# Designing a minibinder against a Paenibacillus DUF3219 domain-containing protein

Target sequence: MTHSDTPVLIRLGDLEIQATQYEDKLFSPSGNSSEPERKWISFDFVITGGQEYHDVTTLLYHPTVEVQVPDRQLQFQAAVHNYFTSVPRLEKDSDTVDVHLELIETIPSNG

Starting binder: NLSEEERMRNIRIRLEITVQHLRNLFRRLYRLIEEGASDEEFDRIVDIMEDVFDEAEHFFRRNGMTVQLRILRAYRRYFYSLVREYRRRRQ

The predicted pose of the binder on its target:
Amino acid sequence: MTHSDTPVLIRLGDLEIQATQYEDKLFSPSGNSSEPERKWISFDFVITGGQEYHDVTTLLYHPTVEVQVPDRQLQFQAAVHNYFTSVPRLEKDSDTVDVHLELIETIPSNG
Amino acid sequence: NLSEEERMRNIRIRLEITVQHLRNLFRRLYRLIEEGASDEEFDRIVDIMEDVFDEAEHFFRRNGMTVQLRILRAYRRYFYSLVREYRRRRQ
């Protein structure tokens, strides 16, 4: 389990995010040895209410997203595990949104 | 692939994201209509909303969410009525 108090660069697809409260770990489903461990990341970030909010939000509609965390040498396909924002009102492009996002690694189906 | 529990969690969260996104876009649209936005700003929001409705429809249909799909389509019709009325006034 890794936790960082300094900003961390995260790439979600083509988007670059400066994250805070960054944490990563390996997730092991309920101790079942038949399931591989999965990467999990958790982080906070701030975006503006205009194009940035729309770009991030529409990316999360997809069942998976490519995640890169260069400082941690991580790259994996992930699904949204948790998401919430601290500001429910976005009326202007200049409004800001605090976002919490958790992503968990997906493993391709083998049939 | 995700466990069944993880899959259901993922779908619930994506539904919440979609609903919140549409609510924020309608709020933005209302503000633009009320204040009288530039044609460029209004058209940009309309384009974004069309994309969001398309993505939400695919998501709901793919996952058998028929109640949500019916509600979405009602909101989409309302959205178009707002756009038509605003453009008619601005002619």

All structures and effects on binding described here came from computational prediction, not from experiments.

## Round 1: p.Leu2Met, p.Leu25Lys and p.Arg31Ser

The variant with p.Leu2Met, p.Leu25Lys and p.Arg31Ser showed poorer predicted binding than the starting design, which remained the incumbent. Binder Leu2 had rested on target Thr106, and binder Arg31 had hydrogen-bonded to the backbone of target Glu91, while Leu25 had no stable partner. The variant could not be placed reliably on the target, leaving the cause unresolved.

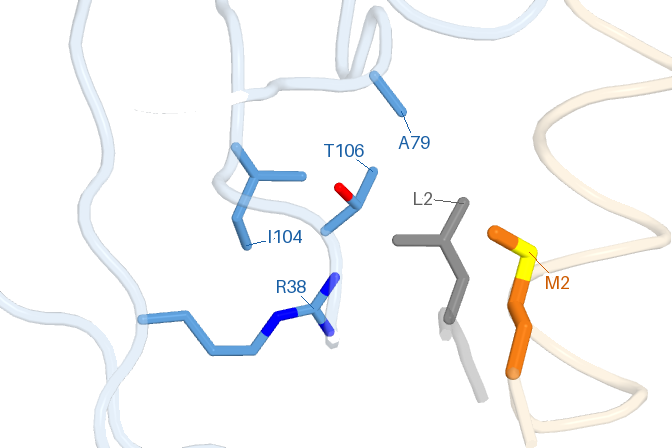
The p.Leu2Met site is shown with target Arg38, Ala79, Ile104 and Thr106, the old side chain in gray, the new in orange and the target in blue. Only one of the repeated predictions is pictured each time, with dashes for its possible hydrogen bonds; the text goes by what most predictions agree on, which may be fewer bonds.

## Round 2: p.Ile48Trp and p.Ala56Val

Bearing p.Ile48Trp and p.Ala56Val, the binder was predicted to bind far more strongly and became the incumbent. In its second helix, Ile48 had reached only target His54, whereas the broad tryptophan ring also covered target Gly50 and Gln51. Binder Val56 grazed target Tyr61, where alanine had made no steady contact. More buried surface probably helped, though neither mutation was tested alone.

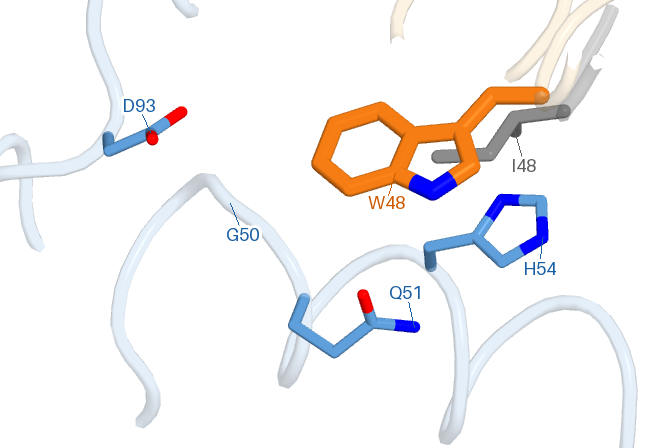
The p.Ile48Trp site is shown with target Gly50, Gln51 and His54.

## Round 3: p.Arg28Lys and p.Val52His

When introduced together, p.Arg28Lys and p.Val52His impaired predicted binding and were discarded. Binder Lys28, in the first helix, preserved arginine's salt bridge to target Asp93, and binder His52 added a hydrogen bond to target Tyr61, which valine had simply leaned on. These contacts did not explain the decline.

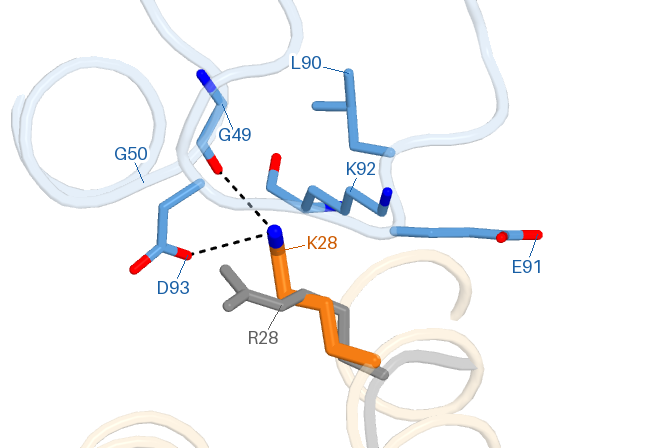
The p.Arg28Lys site is shown with target Gly49, Glu91, Lys92 and Asp93.

## Round 4: p.Arg14Phe and p.Phe59Thr

Carrying p.Arg14Phe and p.Phe59Thr, the binder was expected to attach about as firmly, so the incumbent stayed. Binder Arg14 had lain along target Tyr61, His62 and Pro63, hydrogen-bonding to the Tyr61 backbone. Phenylalanine, which cannot donate that bond, kept only the Tyr61 packing. Binder position 59 remained marginal, but new contacts from binder Ile13, Trp48 and Val56 may have compensated.

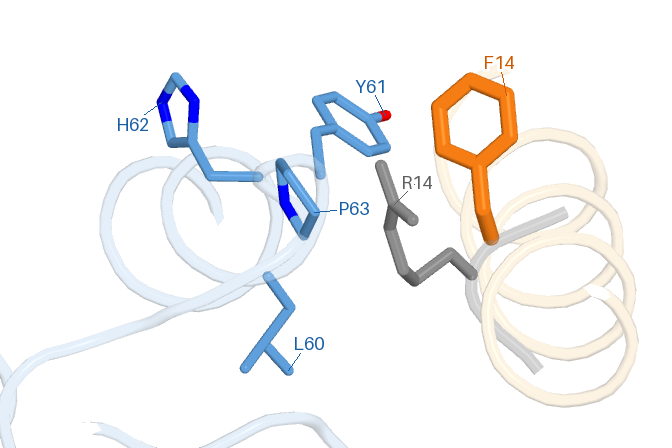
The p.Arg14Phe site is shown with target Tyr61, His62 and Pro63.

## Round 5: p.Glu6Pro and p.Asp51Ala

With p.Glu6Pro and p.Asp51Ala made, modelled recognition of the target deteriorated, and both were dropped. Binder Glu6 lost its salt bridge to target Arg38, and position 51 lost a faint contact with target His54. Proline offers no charge and can disturb a helix, making it a plausible cause.

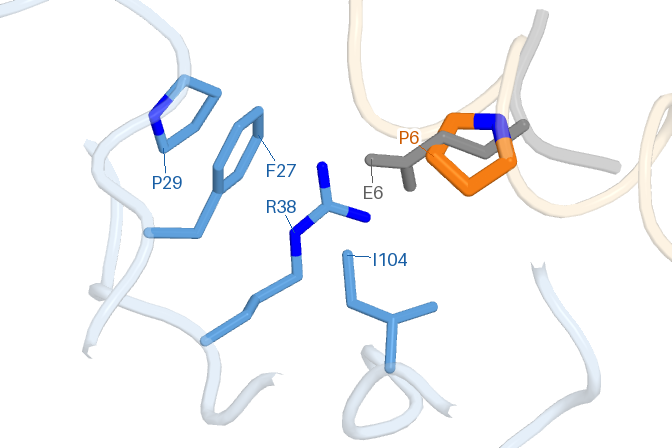
The p.Glu6Pro site is shown with target Pro29 and Arg38.

## Round 6: p.Asp51Asn and p.Arg62Lys

For p.Asp51Asn with p.Arg62Lys, computed binding was essentially unaltered, and neither was kept. Binder Asn51 hydrogen-bonded to target His54, which aspartate had only brushed, while binder Lys62 lost arginine's slight contact with target Pro63. An extra hydrogen bond may earn little when water can satisfy the same groups.

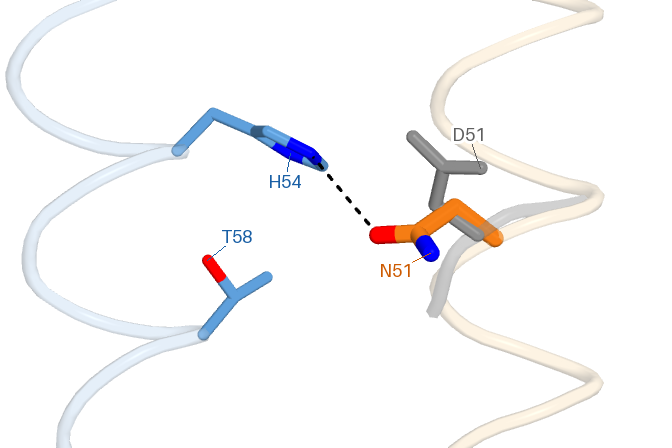
The p.Asp51Asn site is shown with target His54 and Thr58.

## Round 7: p.Gln20Met, p.Arg31Lys and p.Asp51Pro

The p.Gln20Met, p.Arg31Lys and p.Asp51Pro variant showed roughly unchanged predicted binding and was set aside. Binder Met20 gave up glutamine's hydrogen bond to target Thr85, Lys31 packed against target Glu91 instead of bonding to its backbone, and Pro51 had no steady partner. The bridge from binder Glu6 to target Arg38 also vanished, suggesting that its loss alone did not explain round 5.

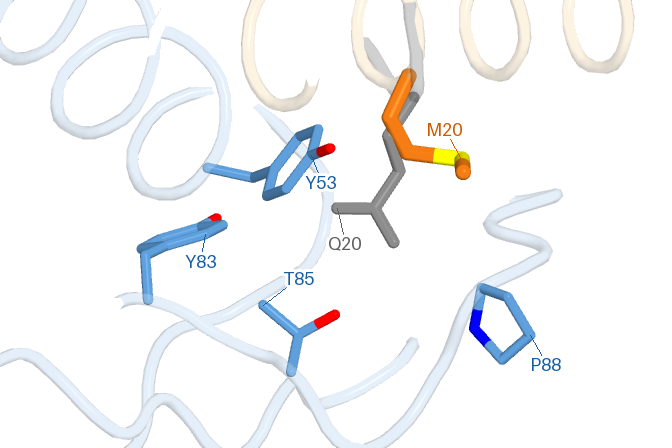
The p.Gln20Met site is shown with target Tyr53, Thr85 and Pro88.

## Round 8: p.Asn1Gly and p.His21Ala

Bearing p.Asn1Gly and p.His21Ala, the binder had about the same predicted affinity, and the incumbent stood. Binder Gly1 retained the bonds to target Arg38 and Ile107, which required only its backbone. Binder His21 had hydrogen-bonded to target His54, Thr57 and Tyr61, while alanine merely packed against target Tyr53 and Thr57. Burying polar groups costs their hydration, so this network may have been worth less than it looked.

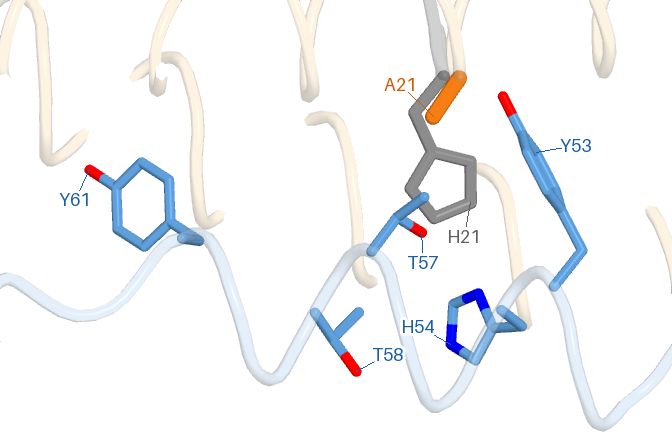
The p.His21Ala site is shown with target Tyr53, His54, Thr57 and Tyr61.

## Round 9: p.Arg9Gly and p.Ile17Arg

Once introduced, p.Arg9Gly and p.Ile17Arg severely impaired predicted binding and were rejected. Binder Arg9 had bonded to the backbone of target His81, and binder Ile17 had nestled among target Thr57, Leu60, Tyr61 and Tyr83. Neither replacement held a steady contact, and the binder docked differently. A charge probably suited that hydrophobic patch poorly, although glycine could also have loosened the helix.

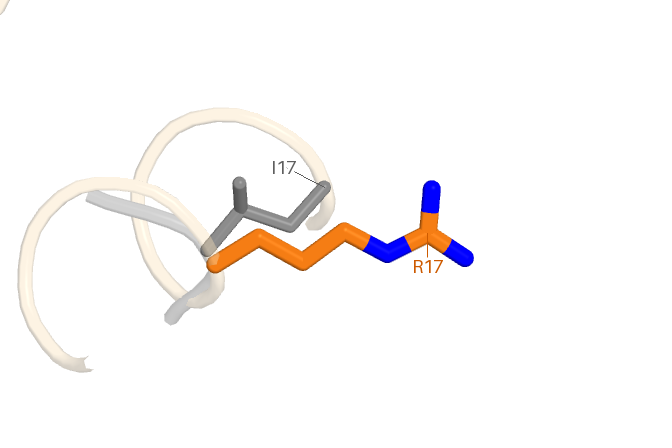
The p.Ile17Arg site is shown with the old binder laid onto the new pose and no target residue near enough to draw.

## Round 10: p.Leu2Tyr and p.Ser3Asn

Carrying p.Leu2Tyr and p.Ser3Asn, the binder was modelled to attach with similar firmness, and the incumbent was retained. Binder Tyr2 left leucine's place on target Thr106 and skimmed target Ser30 and Arg38, while position 3 still had no steady partner. This terminal loop appeared tolerant.

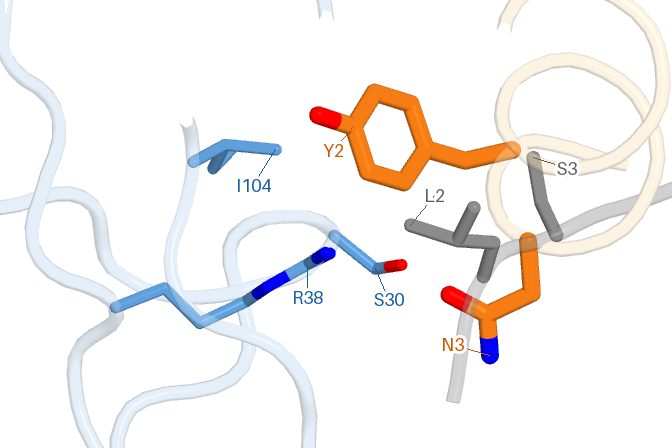
The p.Leu2Tyr and p.Ser3Asn sites are shown with target Ser30, Arg38 and Ile104, the old binder laid onto the new pose.

## Round 11: p.Ile13Gln and p.Arg44Lys

After p.Ile13Gln and p.Arg44Lys, predicted recognition deteriorated sharply, and neither was adopted. Binder Gln13, like isoleucine, lightly touched the target strand from Val80 to Tyr83, and binder Lys44 kept the salt bridge to target Asp93. The contacts left the loss unexplained, though either isoleucine's hydrophobicity or arginine's bonding geometry might have mattered.

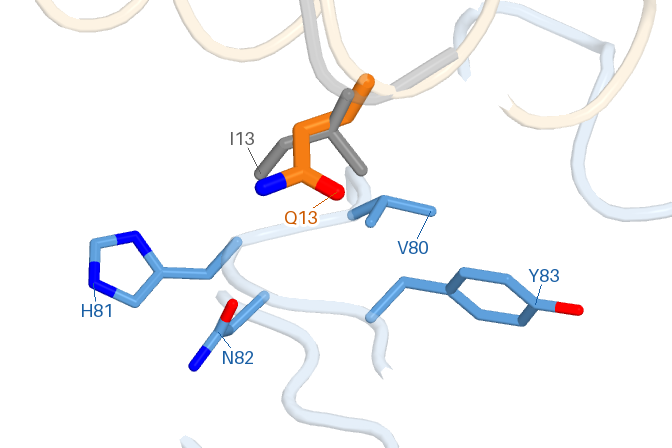
The p.Ile13Gln site is shown with target Val80, His81, Asn82 and Tyr83.

## Round 12: p.Arg14Phe and p.Arg44Ala

Computed binding was much weaker for p.Arg14Phe with p.Arg44Ala, and the pair was discarded. No dependable binding arrangement emerged. Since binder Phe14 had been tolerated in round 4, albeit with another partner mutation, suspicion fell on removing binder Arg44, whose charge had paired with target Asp93.

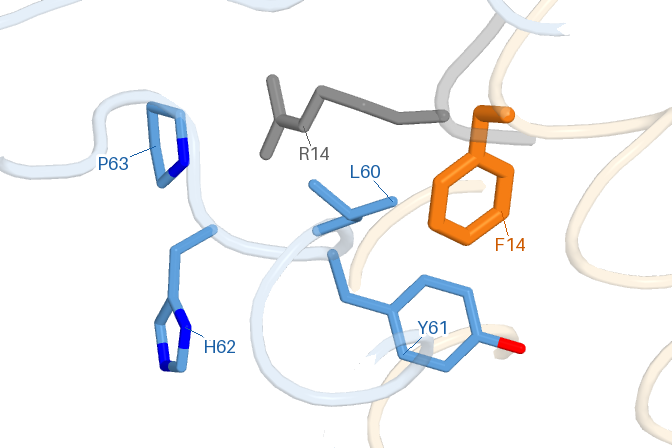
The p.Arg14Phe site is shown with target Leu60, Tyr61, His62 and Pro63.

## Round 13: p.Asn1Gly and p.Glu55Leu

The p.Asn1Gly and p.Glu55Leu variant showed far better predicted binding and became the incumbent. Binder Gly1 kept the backbone bond to target Ile107 but lost touch with target Arg38 and Ser109. Binder Glu55 had lain against target Tyr61, and leucine extended that packing to target Thr58, with a backbone hydrogen bond to Tyr61 as well. As glycine had appeared in a neutral variant in round 8, replacing a charge beside the aromatic ring was the likelier source of the gain.

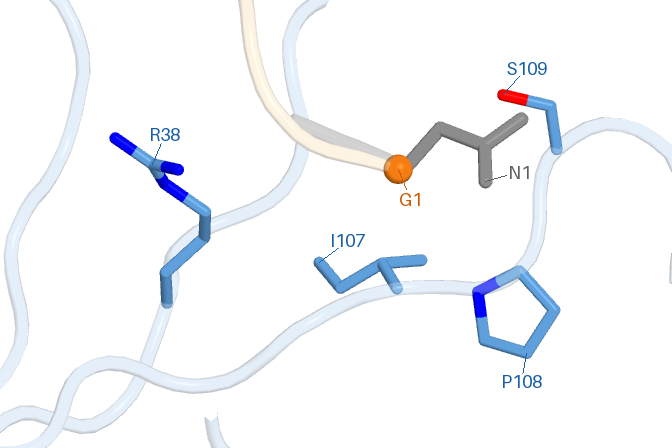
The p.Asn1Gly site is shown with target Arg38, Ile107 and Ser109.

## Round 14: p.Ile13Val and p.Val52His

Bearing p.Ile13Val and p.Val52His, the binder was predicted to bind far less strongly, so the incumbent stayed. Binder Val13 settled against target Val80 and Tyr83, and binder His52 grazed target Tyr61 where valine had grazed target His54. The contacts offered no clear cause, but both substitutions had now accompanied losses at their positions.

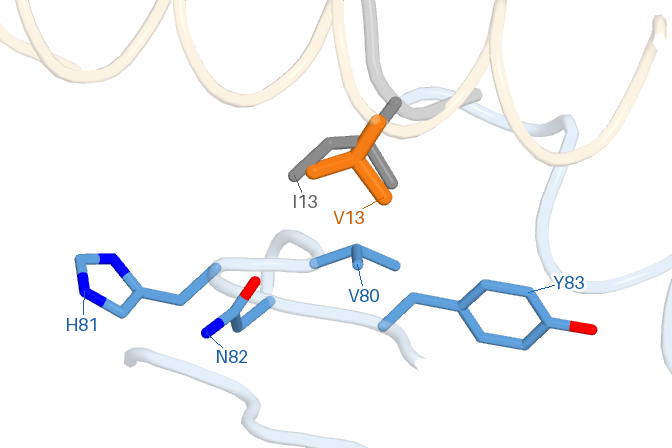
The p.Ile13Val site is shown with target Val80, His81, Asn82 and Tyr83.

## Round 15: p.Leu2Tyr, p.Asn24Gln and p.Arg28Pro

Introduced together, p.Leu2Tyr, p.Asn24Gln and p.Arg28Pro impaired predicted binding and were dropped. Binder Tyr2 lost leucine's packing on target Ala79 and Thr106, and binder Gln24 leaned on target Pro88. Binder Pro28 could not form arginine's bridge to target Asp93, and the bridge from binder Arg44 disappeared too. Lost charge pairing and a strained helix were both plausible causes.

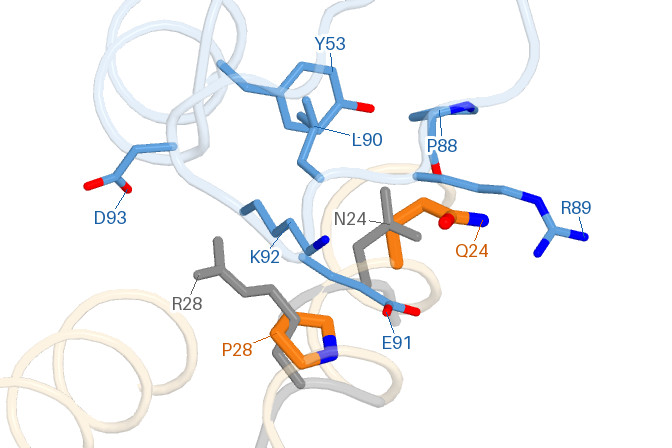
The p.Arg28Pro and p.Asn24Gln sites are shown with target Pro88, Leu90, Glu91 and Asp93.

## Round 16: p.His21Ala and p.Arg28Lys

Carrying p.His21Ala and p.Arg28Lys, the binder was expected to attach about as firmly, leaving the incumbent in place. Binder Ala21 again gave up target His54 while keeping target Tyr53 and Thr57. Binder Lys28 maintained the bridge to target Asp93 and bonded to the target Gly49 backbone. Lysine thus seemed acceptable here, pointing to His52 as the likelier problem in round 3.

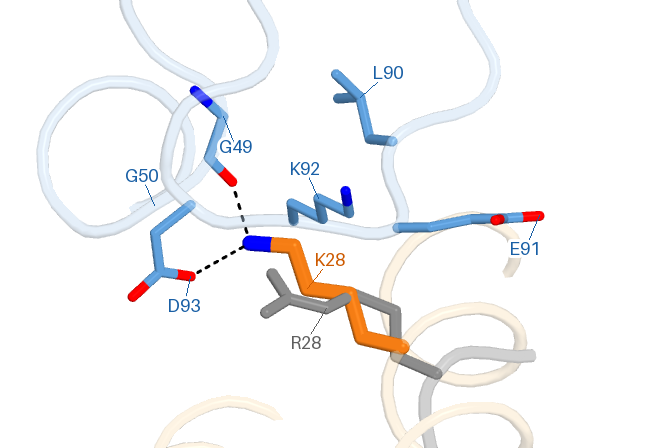
The p.Arg28Lys site is shown with target Gly49, Glu91 and Asp93.

## Round 17: p.Arg14Ala and p.Ile17Met

With p.Arg14Ala and p.Ile17Met, modelled recognition deteriorated, and neither was kept. Binder Ala14 still touched target Tyr61 but lost arginine's hydrogen bond and its reach to target His62 and Pro63. Binder Met17 occupied isoleucine's patch and added target Tyr61. Reduced bulk at position 14 or methionine's greater flexibility could have been responsible.

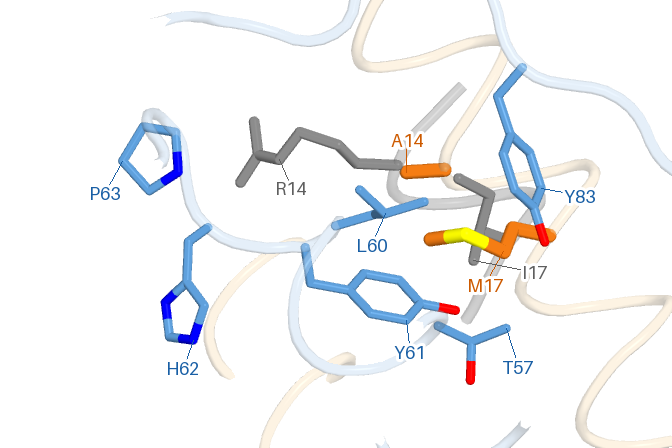
The p.Ile17Met and p.Arg14Ala sites are shown with target Thr57, Leu60, Tyr61, Pro63 and Tyr83.

## Round 18: p.Gly1Arg and p.Gln20Trp

For p.Gly1Arg with p.Gln20Trp, computed binding was weaker, and the incumbent stood. Binder Arg1 preserved the backbone bond to target Ile107, and binder Trp20 lay against target Pro88, which glutamine had only skimmed. Nothing in these contacts accounted for the decline.

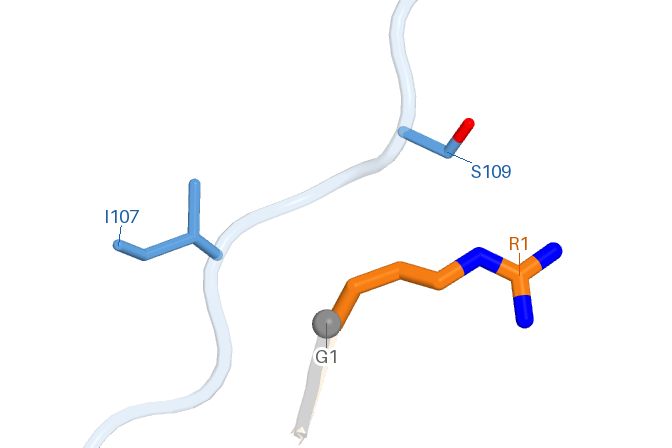
The p.Gly1Arg site is shown with target Ile107 and Ser109.

## Round 19: p.Thr18Ala, p.His21Ala and p.Val52His

The p.Thr18Ala, p.His21Ala and p.Val52His variant showed better predicted binding and became the incumbent. Binder Ala18 packed against target Tyr61, which threonine had merely brushed. Binder Ala21 released target His54, while binder His52 went beyond valine's faint contact, hydrogen-bonding to target His54 and Tyr61 and packing on Thr58 and Tyr61.

His52 had accompanied losses in rounds 3 and 14, when the binder still had Thr18 and His21. The smaller alanines may have made room for it, although no variant isolated that effect.

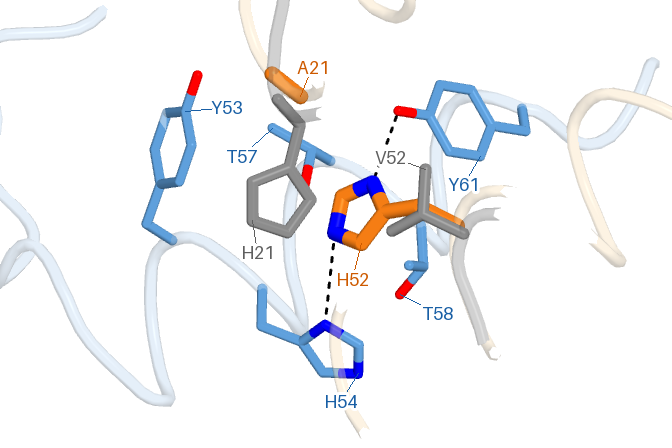
The p.His21Ala and p.Val52His sites are shown with target Tyr53, His54, Thr57, Thr58 and Tyr61.

## What this target wants from a binder

The best design came from round 19 and carried p.Asn1Gly, p.Thr18Ala, p.His21Ala, p.Ile48Trp, p.Val52His, p.Glu55Leu and p.Ala56Val. Its interface was modelled with confidence, and its predicted binding far exceeded that of the starting design.

Final binder: GLSEEERMRNIRIRLEIAVQALRNLFRRLYRLIEEGASDEEFDRIVDWMEDHFDLVEHFFRRNGMTVQLRILRAYRRYFYSLVREYRRRRQ

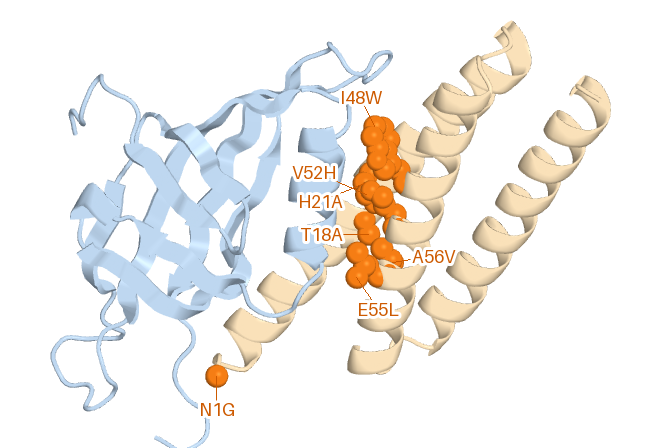
The final complex is shown with the target in pale blue, the binder in pale orange and the side chains changed from the start as orange spheres.

The predictions favored largely hydrophobic coverage of the target helix from Gln51 to Tyr61. That meant binder Trp48 at one end, Leu55 and Val56 at target Tyr61, and Ile17 against target Leu60 and Tyr83, with Ile13 retained beside the neighbouring target strand. Binder His52 was favored only alongside small residues at positions 18 and 21.

Around this core, the predictions favored positive charges facing target Asp93, with arginine at binder position 44 and arginine or lysine at 28. Binder Glu6, Arg9 and Arg14 supplied polar contacts of less certain individual value, while binder positions 2, 3, 51, 59 and 62 tolerated change.

Variants fared worse in the predictions when they placed a charge at binder position 17, replaced Ile13 or Arg44, or put proline at 6 or 28. Because mutations always came in groups, these warnings remained inferences.